Minibinder variants against YxjI from Latilactobacillus

Target sequence: MPTLYIQKTANALRGVSTVVDNHQKPLYILDGKHGLRQDSFVLYTLSGDVLGEIKQMSLGLSPSYQLFQNQEPIADLKKIWGVWHEFVYVTHFNWLIIGDLTQNQYRIVYHTQTIMQVKPVMISTGTAFQLTISDDADLIPCILIAAVLNRWAYSQPKAFLRKVGLTLRPNS

Starting binder sequence: QSSDESFEELVEELQELDEELEDVMESGPSDDEVEEVIEELAREAARKIVEFLEEQDGEEQDLEFFLEVFRETRREAWRRYRQ

Computed backbone of the complex, before any changes:
């Protein structure tokens, strides 16, 4: 069960991040691309080979993303909004992503199995997001999903609660 | 394609539950009434999600697992309401 970390870096101005292990050894390069109409992330080996990509496919209130491996679409992410339901459905895999997405504390489940768990942690270089992935076969989709979800929390920490009109609100 | 329609139906059903919660909150309920409504709506939401997931792959899901999963969300909603 590998544990990986995605760090925030000062070099985020270029949209590039590294995925590291417990010893901060780089394992992958995660490159976020911000187009005028489309956000995406590409995951690379350290030598620059593409492992996978996740692209924004729709805009609006319920944005969707599509995962690609070997340049083929393999799944869609569809976010569901609600007062007490903040989760994401992953098509084809039949995965459900649940938890506190605004605080980057969530997990992917398949039936009763945990596919990935994500939580914020403090490491020697600052804040990072810890990814615990149950099966190596799921590494690439899991890292790309985490990239998208971590970006969503960064952009809109409180907008979700305003959309449902409920006056119950945390200030954190 | 049929999966897309099923997902949209799930979204609509969950939105109806959110609207029901909002209606209850507008009535000025007691703390006990809020807790009871949150529990009831969470069970219905879990059932709808389970039905959707079962429809996608034809495999039985564990409703009690999803009820437990959404228990933390219910506790957080209750906590936020009391503030």
């Amino acid at each position: 069960m590998p544990t990986l970390y995605i760090q925030k870096t000062a070099n985020a101005l270029r949209g590039v991040s590294t995925v590291v292990d417990n010893h901060q050894k780089p394992l992958y390069i995660l490159d976020g691309k911000h187009g005028l109409r489309q956000d995406s992330f590409v995951l690379y080996t350290l030598s620059g080979d593409v492992l996978g990509e996740i692209k924004q496919m729709s805009l609006g209130l319920s944005p969707s993303y599509q995962l690609f491996q070997n340049q083929e679409p393999i799944a869609d992410l569809k976010k569901i909004w609600g007062v007490w339901h903040e989760f994401v459905y992953v098509t084809h895999f039949n995965w459900l992503i649940i938890g506190d997405l605004t605080q980057n504390q969530y997990r992917i489940v398949y039936h009763t199995q945990t596919i990935m768990q994500v939580k914020p942690v403090m490491i020697s270089t600052g804040t990072a997001f810890q990814l615990t992935i149950s099966d190596d076969a799921d590494l690439i989709p899991c890292i790309l999903i985490a990239a998208v979800l971590n970006r969503w929390a960064y952009s809109q920490p409180k907008a979700f609660l305003r959309k449902v009109g409920l006056t119950l609100r945390p200030n954190s | 394609q049929s999966s897309d329609e099923s997902f949209e139906e799930l979204v609509e059903e969950l939105q109806e539950l959110d609207e029901e919660l909002e209606d209850v909150m507008e009535s000025g309920p007691s703390d006990d009434e809020v807790e009871e409504v949150i529990e009831e709506l969470a069970r219905e939401a879990a059932r709808k999600i389970v039905e959707f997931l079962e429809e996608q792959d034809g495999e039985e899901q564990d409703l009690e697992f999803f009820l437990e999963v959404f228990r933390e969300t219910r506790r957080e909603a209750w906590r936020r309401y009391r503030q």

All structures and effects on binding here are computed predictions, best read as plausible estimates rather than measurements.

Variant 1. The binder mutations are L to T at position 14, E to K at 59, F to M at 65 and F to L at 66. On the target, the old side chains contact I80, H111, the V109/H111/T112 patch and L96, respectively. Applied to this binder, the set is predicted to be detrimental to binding, so the starting design remains the running best. The binder shifts, its T14 only grazes target I80 and F87, and its M65 retains just V109 of the patch. Smaller side chains probably cover these surfaces less well.

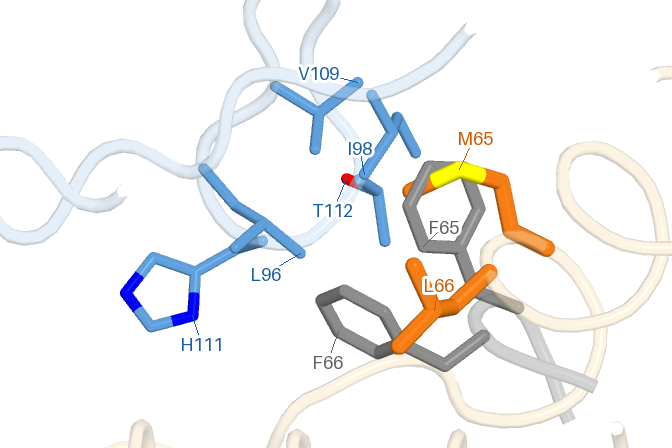
F to M at position 65 and F to L at 66, with old side chains gray, new ones orange, and target residues including L96, V109 and H111 blue. Here and below, any dashes link polar atoms that lie close in one sampled model; some don't hold up in repeat predictions, and the text doesn't count them.

Variant 2. This changes E to Q at position 19, Q to Y at 61, T to Q at 73 and A to R at 77. Beforehand, binder Q61 lies against target H111 and binder T73 against target W84, while the other two have no stable partner. With these in place, the binder is predicted to outperform the running best, and all four mutations carry forward. In a shifted pose, Y61 in the binder's loop adds a hydrogen bond to target N94. From helix 3, Q73 and R77 hydrogen-bond to the target backbone at E86 and V83, and R77 also rests on target W84. Longer polar side chains plausibly suit this target loop by reaching its exposed backbone.

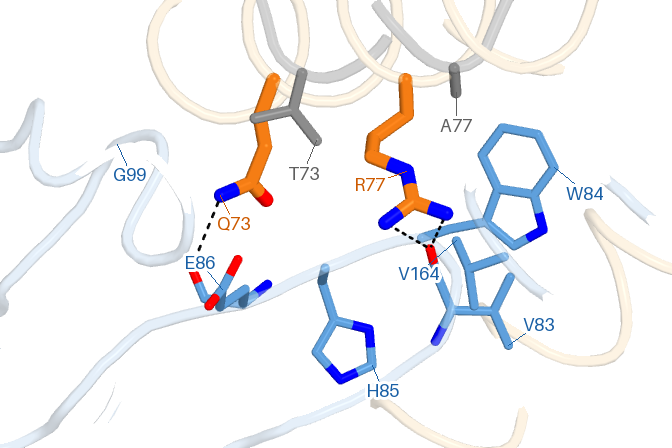
A to R at position 77 and T to Q at 73, with target V83, W84 and E86.

Variant 3. The mutations are Y to V at position 61, F to I at 70, Q to F at 73 and R to G at 77. Binder F70 contacts target F87, and the others make the hydrogen bonds just described. Once changed, the binder is predicted to hold the target far more loosely. It moves, those three bonds disappear, and its I70 has no lasting contact. Binder F73 settles against target W84, H85 and F87, which apparently cannot make up the loss.

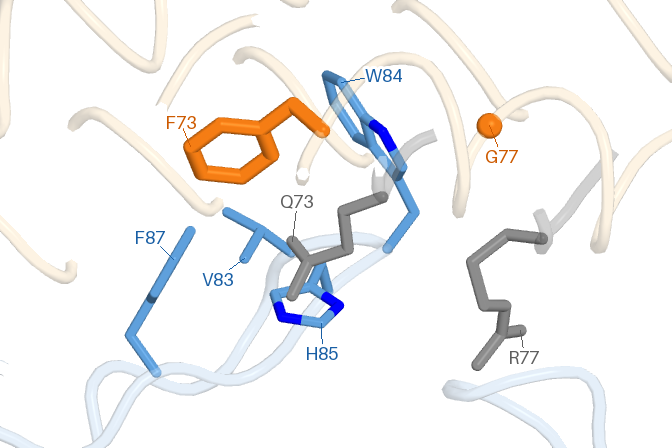
Q to F at position 73 and R to G at 77 near target W84, H85 and F87, with the old binder overlaid on the new pose.

Variant 4. Here F goes to T at position 7, L to A at 10, F to L at 52 and R to Q at 80. Binder F7 covers target K78, I80 and Y89. The other three, in order, brush target I80, lean on Y89 and form a salt bridge with D100. Under these mutations, predicted binding is far worse. No reliable complex emerges, so contacts cannot explain the result, though removing two rings from target Y89 is a plausible cause.

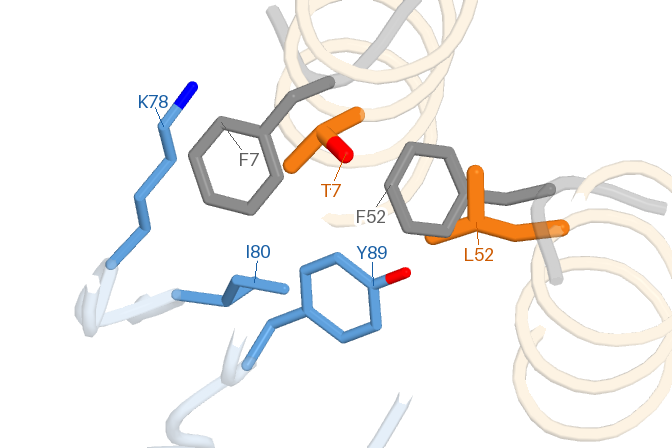
F to T at position 7 and F to L at 52, with target K78, I80 and Y89.

Variant 5. F to T at position 7 is paired with Q to S at 56, replacing the ring over target K78, I80 and Y89 and a helix 2 contact with target N94. The pair is predicted to weaken binding greatly. The pose changes, binder T7 reaches only target I80, and binder S56 scarcely meets target Y89 and N94. Both side chains may be too short to span these strands.

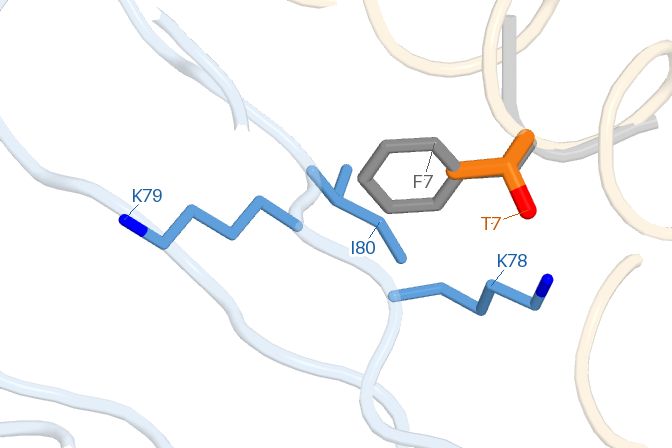
F to T at position 7 near target K78, K79 and I80, with the old binder overlaid on the new pose.

Variant 6. The mutations are D to L at position 18, E to L at 26, R to I at 77 and R to E at 80. Binder D18 hydrogen-bonds to the target backbone at V83 and W84, as R77 does at V83. Binder E26 skims target N171, and binder R80 pairs with target D100. Applied together, they are predicted to be highly detrimental to binding. Binder L18 and I77 stay near the loop, but their side chains cannot hydrogen-bond, and L26 and E80 find no steady partner. Leaving the target's polar backbone unsatisfied is the likely cost.

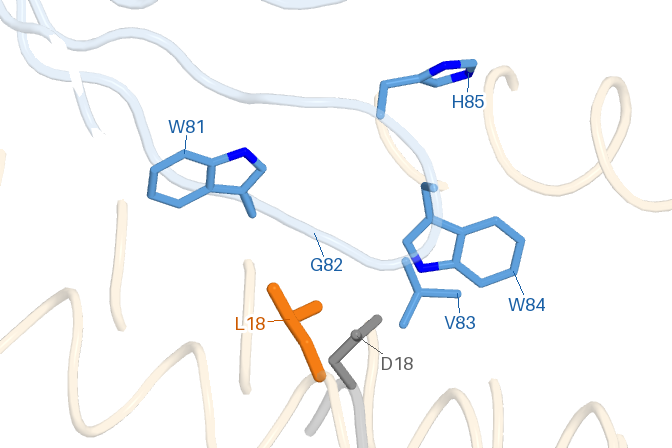
D to L at position 18, with target W81, G82, V83, W84 and H85.

Variant 7. This combines E to L at position 26, F to M at 70, R to E at 80 and Y to W at 81. The old target partners are, respectively, N171 (faintly), F87, D100, and W84 with T167. With these in place, the binder is predicted to roughly match the running best, which is retained. Binder L26 gains target L168, but binder M70 loosens on target F87 and binder E80 faces the like charge of target D100. Either the lost salt bridge matters little or the changes offset each other.

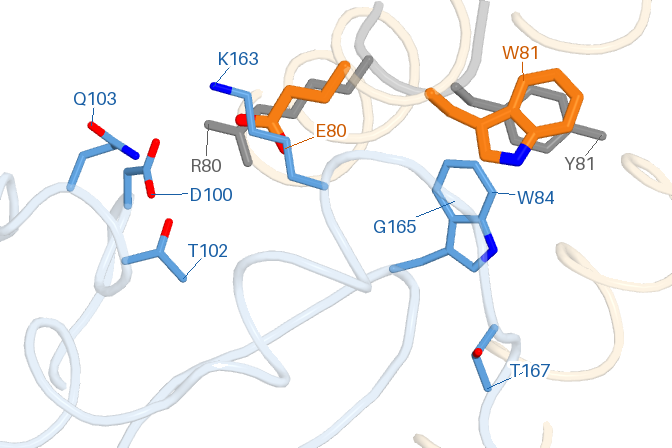
Y to W at position 81 and R to E at 80, with target W84, D100 and T167.

Variant 8. The mutations are F to A at position 7, which covers target K78, I80 and Y89, and F to Y at 70, which meets target F87. Once they are made, the binder is expected to bind much more loosely. Its A7 loses steady contact, its Y70 merely brushes target H85, and its Q73 lets go of the target backbone. Every variant lacking F7 so far fares badly, suggesting that this ring is an anchor, although none changes it alone.

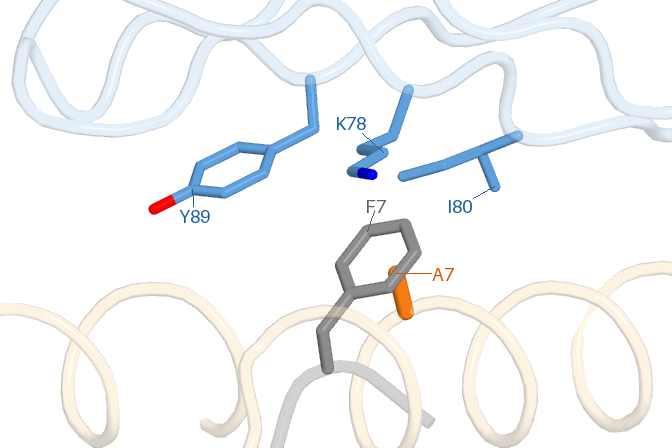
F to A at position 7, with target K78, I80 and Y89.

Variant 9. Here L goes to K at position 14, E to D at 26, F to Y at 52 and Y to W at 81. Binder L14 sits against target I80 and F87. The others lie by target N171, Y89, and W84 with T167, respectively. Under this set, computed binding is far worse. The binder cannot be placed with confidence, so any reason is tentative, but a charged lysine would suit the hydrophobic surroundings of position 14 poorly.

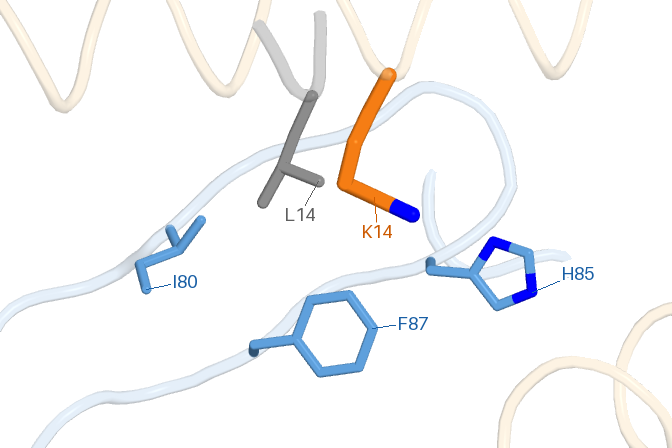
L to K at position 14, with target I80, H85 and F87.

Variant 10. Y to I at position 61 and R to A at 77 replace the side chains that hydrogen-bond to target N94 and the V83 backbone. The pair is predicted to weaken binding. Binder I61 still touches target H111, and binder A77 still touches target W84, but both bonds are gone. Nonpolar contact alone seems insufficient at one or both sites.

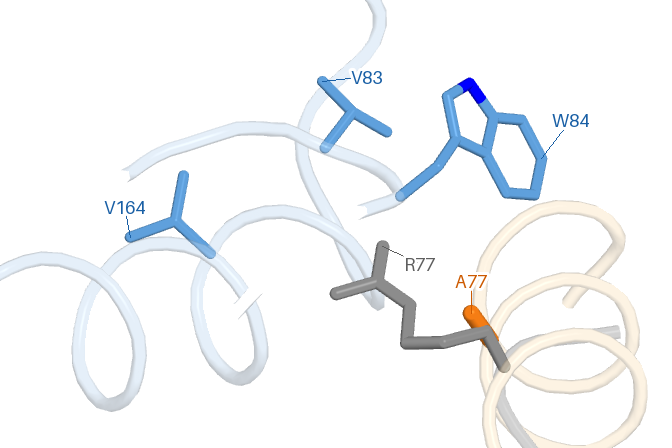
R to A at position 77, with target V83, W84 and V164.

Variant 11. The mutations, both in helix 3, are F to V at position 65 and F to Y at 66. The first ring lies on target V109 and T112, the second on L96. Applied to this binder, they are predicted to be beneficial for binding, and both join the running best. Binder V65 keeps target T112, while binder V69 picks up target V109. Binder Y66 keeps target L96 and adds H111, including a hydrogen bond to its backbone. The hydroxyl may add a polar anchor without sacrificing ring packing, though the two mutations are not separated.

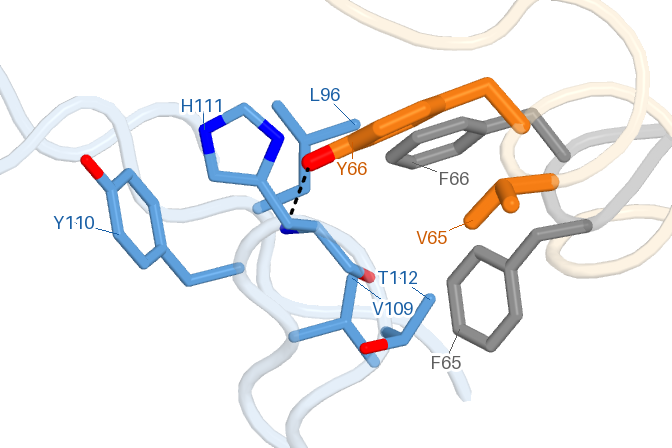
F to Y at position 66 and F to V at 65, with target L96, V109, H111 and T112.

Variant 12. This changes E to R at position 22, F to K at 52, L to A at 53 and R to H at 77. Binder E22 hydrogen-bonds to target W84, and binder F52 and L53 together cover target Y89 and N94. Binder R77 now supplements its loop contacts with a salt bridge to target E86. With these mutations, the binder is predicted to fall far short of the running best. It shifts, losing the salt bridges to target E86 and K78, although its H77 still bonds to the loop backbone. Binder A53 no longer reaches target Y89, so thinner hydrophobic cover probably contributes too.

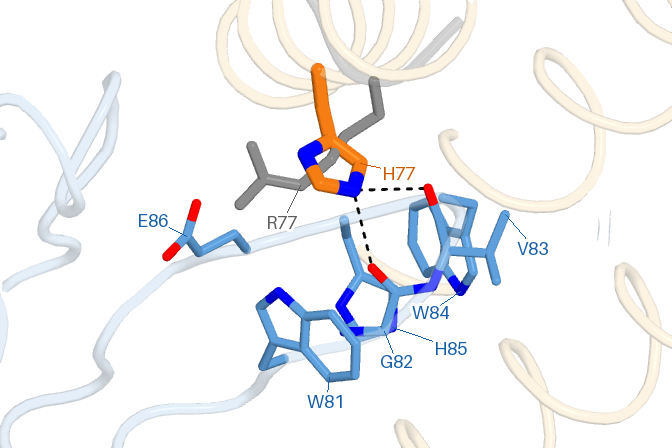
R to H at position 77 near target G82, V83, W84 and E86, with the old binder overlaid on the new pose.

Variant 13. The mutations are E to L at position 22, a hydrogen-bond partner of target W84, and Y to W at 81, now without a stable contact. Once they are made, the binder is expected to bind about as before, so neither is kept. Binder L22 meets target L168, while binder W81 stays unengaged. The hydrogen bond appears dispensable, or replaceable by nonpolar contact.

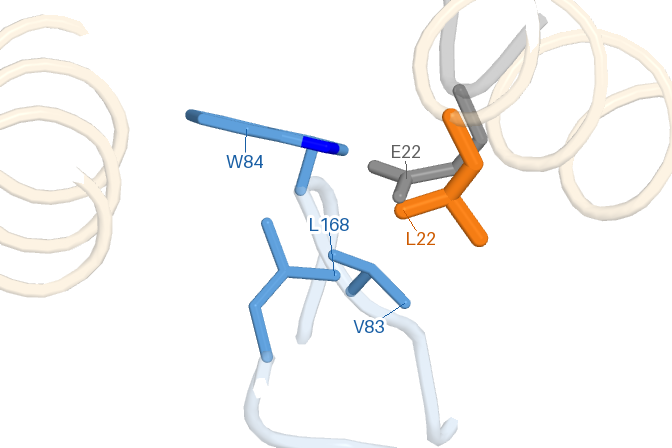
E to L at position 22, with target V83, W84 and L168.

Variant 14. Here E goes to K at position 59 and R to Y at 74. Binder E59 hydrogen-bonds to target Y110 and H111, and binder R74 grazes target W84. Under this pair, modelled binding is worse. Binder K59 keeps only the bond to Y110. Binder Y74 meets target H85, while helix 1 loses contacts with target W84 and F87. Lysine may suit the histidine less well than an acid does, or the new ring may disturb helix 1.

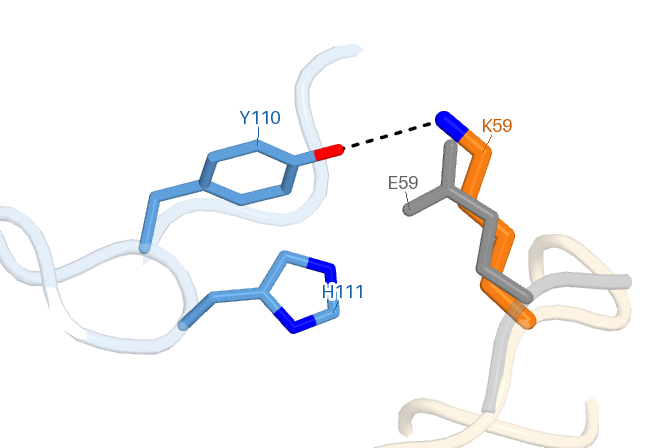
E to K at position 59, with target Y110 and H111.

Variant 15. The mutations are E to A at position 22, F to Y at 52, L to M at 53 and Y to M at 61. Binder E22 bonds to target W84, binder F52 and L53 cover target Y89, and binder Y61 spans target N94, Y110 and H111. The set is predicted to weaken binding sharply. Binder M53 loses target Y89, binder M61 retains only target H111, and binder E59 loses both hydrogen bonds. Flexible methionines may brace this region poorly, though their share of the effect is uncertain.

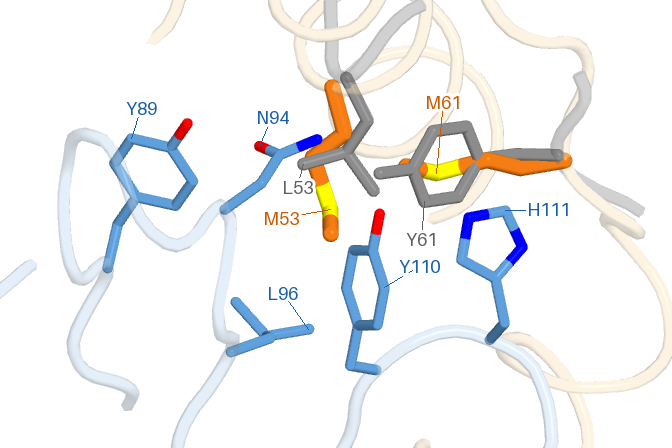
L to M at position 53 and Y to M at 61, with target Y89, N94, Y110 and H111.

Variant 16. This pairs D to S at position 18 with F to M at 70. Binder D18 hydrogen-bonds to target H85 and the V83 and W84 backbone, and binder F70 now covers target F87, L96 and I98. Applied here, the pair is predicted to be detrimental to binding. The pose moves, with S18 keeping only target V83 and M70 only target F87. Methionine at 70 is tolerated in variant 7, which points toward serine's reduced hydrogen bonding, but F70 has more contacts to lose here.

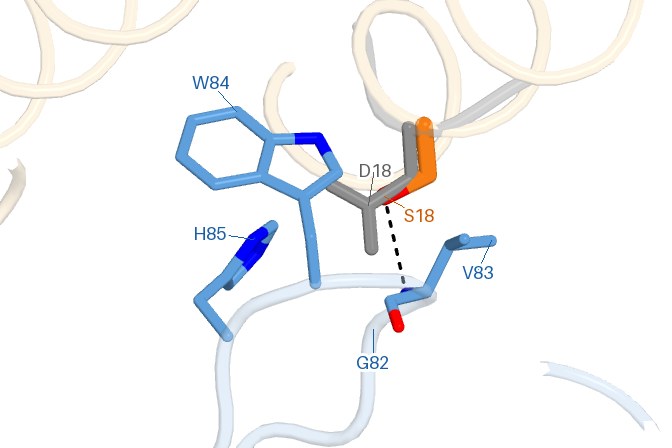
D to S at position 18 near target V83, W84 and H85, with the old binder overlaid on the new pose.

Variant 17. Y to F at position 61 and Q to E at 73 alter the side chains that hydrogen-bond to target N94 and the E86 backbone. With both in place, the binder is predicted to underperform the running best. Its F61 still lies on target Y110 and H111 but lacks the hydroxyl for N94. Its E73 rests on target G99 instead, and helix 1 loses bonds to target W84. Each mutation removes a hydrogen-bond donor while roughly preserving shape, suggesting that shape alone is not enough.

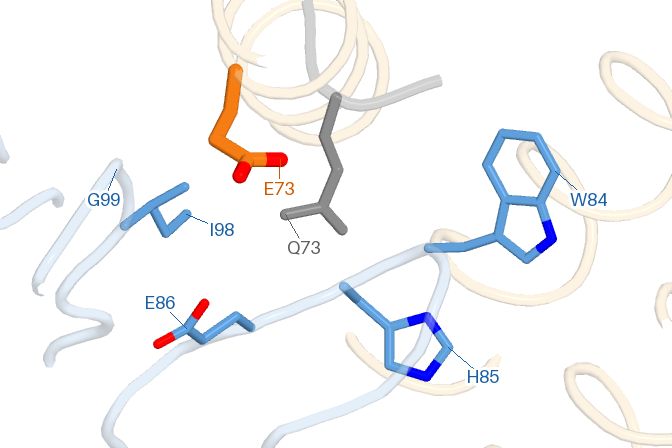
Q to E at position 73, with target W84, E86 and G99.

The best design overall is variant 11, which also carries the four mutations of variant 2. Its sequence: QSSDESFEELVEELQELDQELEDVMESGPSDDEVEEVIEELAREAARKIVEFLEEQDGEEYDLEVYLEVFREQRRERWRRYRQ

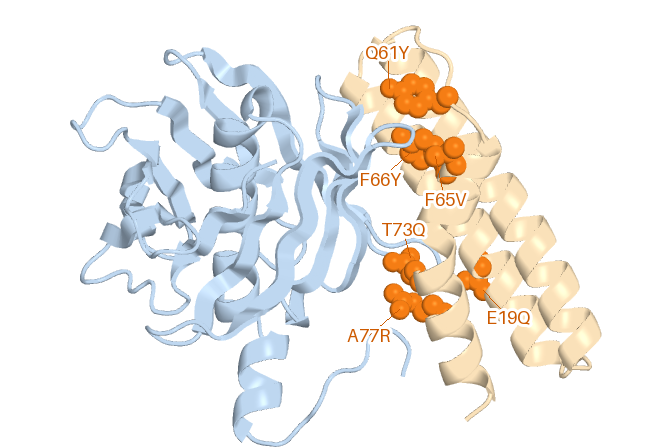
The final complex, with the target pale blue, the binder pale orange and side chains that differ from the start as orange spheres.

The predictions favor a binder that covers the target's strands with hydrophobic side chains and hydrogen-bonds to the neighboring loops. Because mutations come in groups, individual roles remain inferences. Over target I80, F87, Y89, L96 and I98, the favored binder residues are phenylalanines at 7, 52 and 70 and leucines at 14 and 53. The target loop from V83 to E86 is best served by polar side chains that reach its backbone, here binder D18, Q73 and R77. Around target N94, Y110 and H111, the preference is for glutamate at binder position 59 and tyrosines at 61 and 66, which offer both a ring and a hydroxyl.

Binder positions 22, 26, 80 and 81 appear more forgiving, and valine suffices at 65 alongside Y66. The predictions argue against shrinking F7, putting lysine into the hydrophobic contacts at 14 or 52, and stripping the hydrogen-bonding groups from 18, 61, 73 or 77.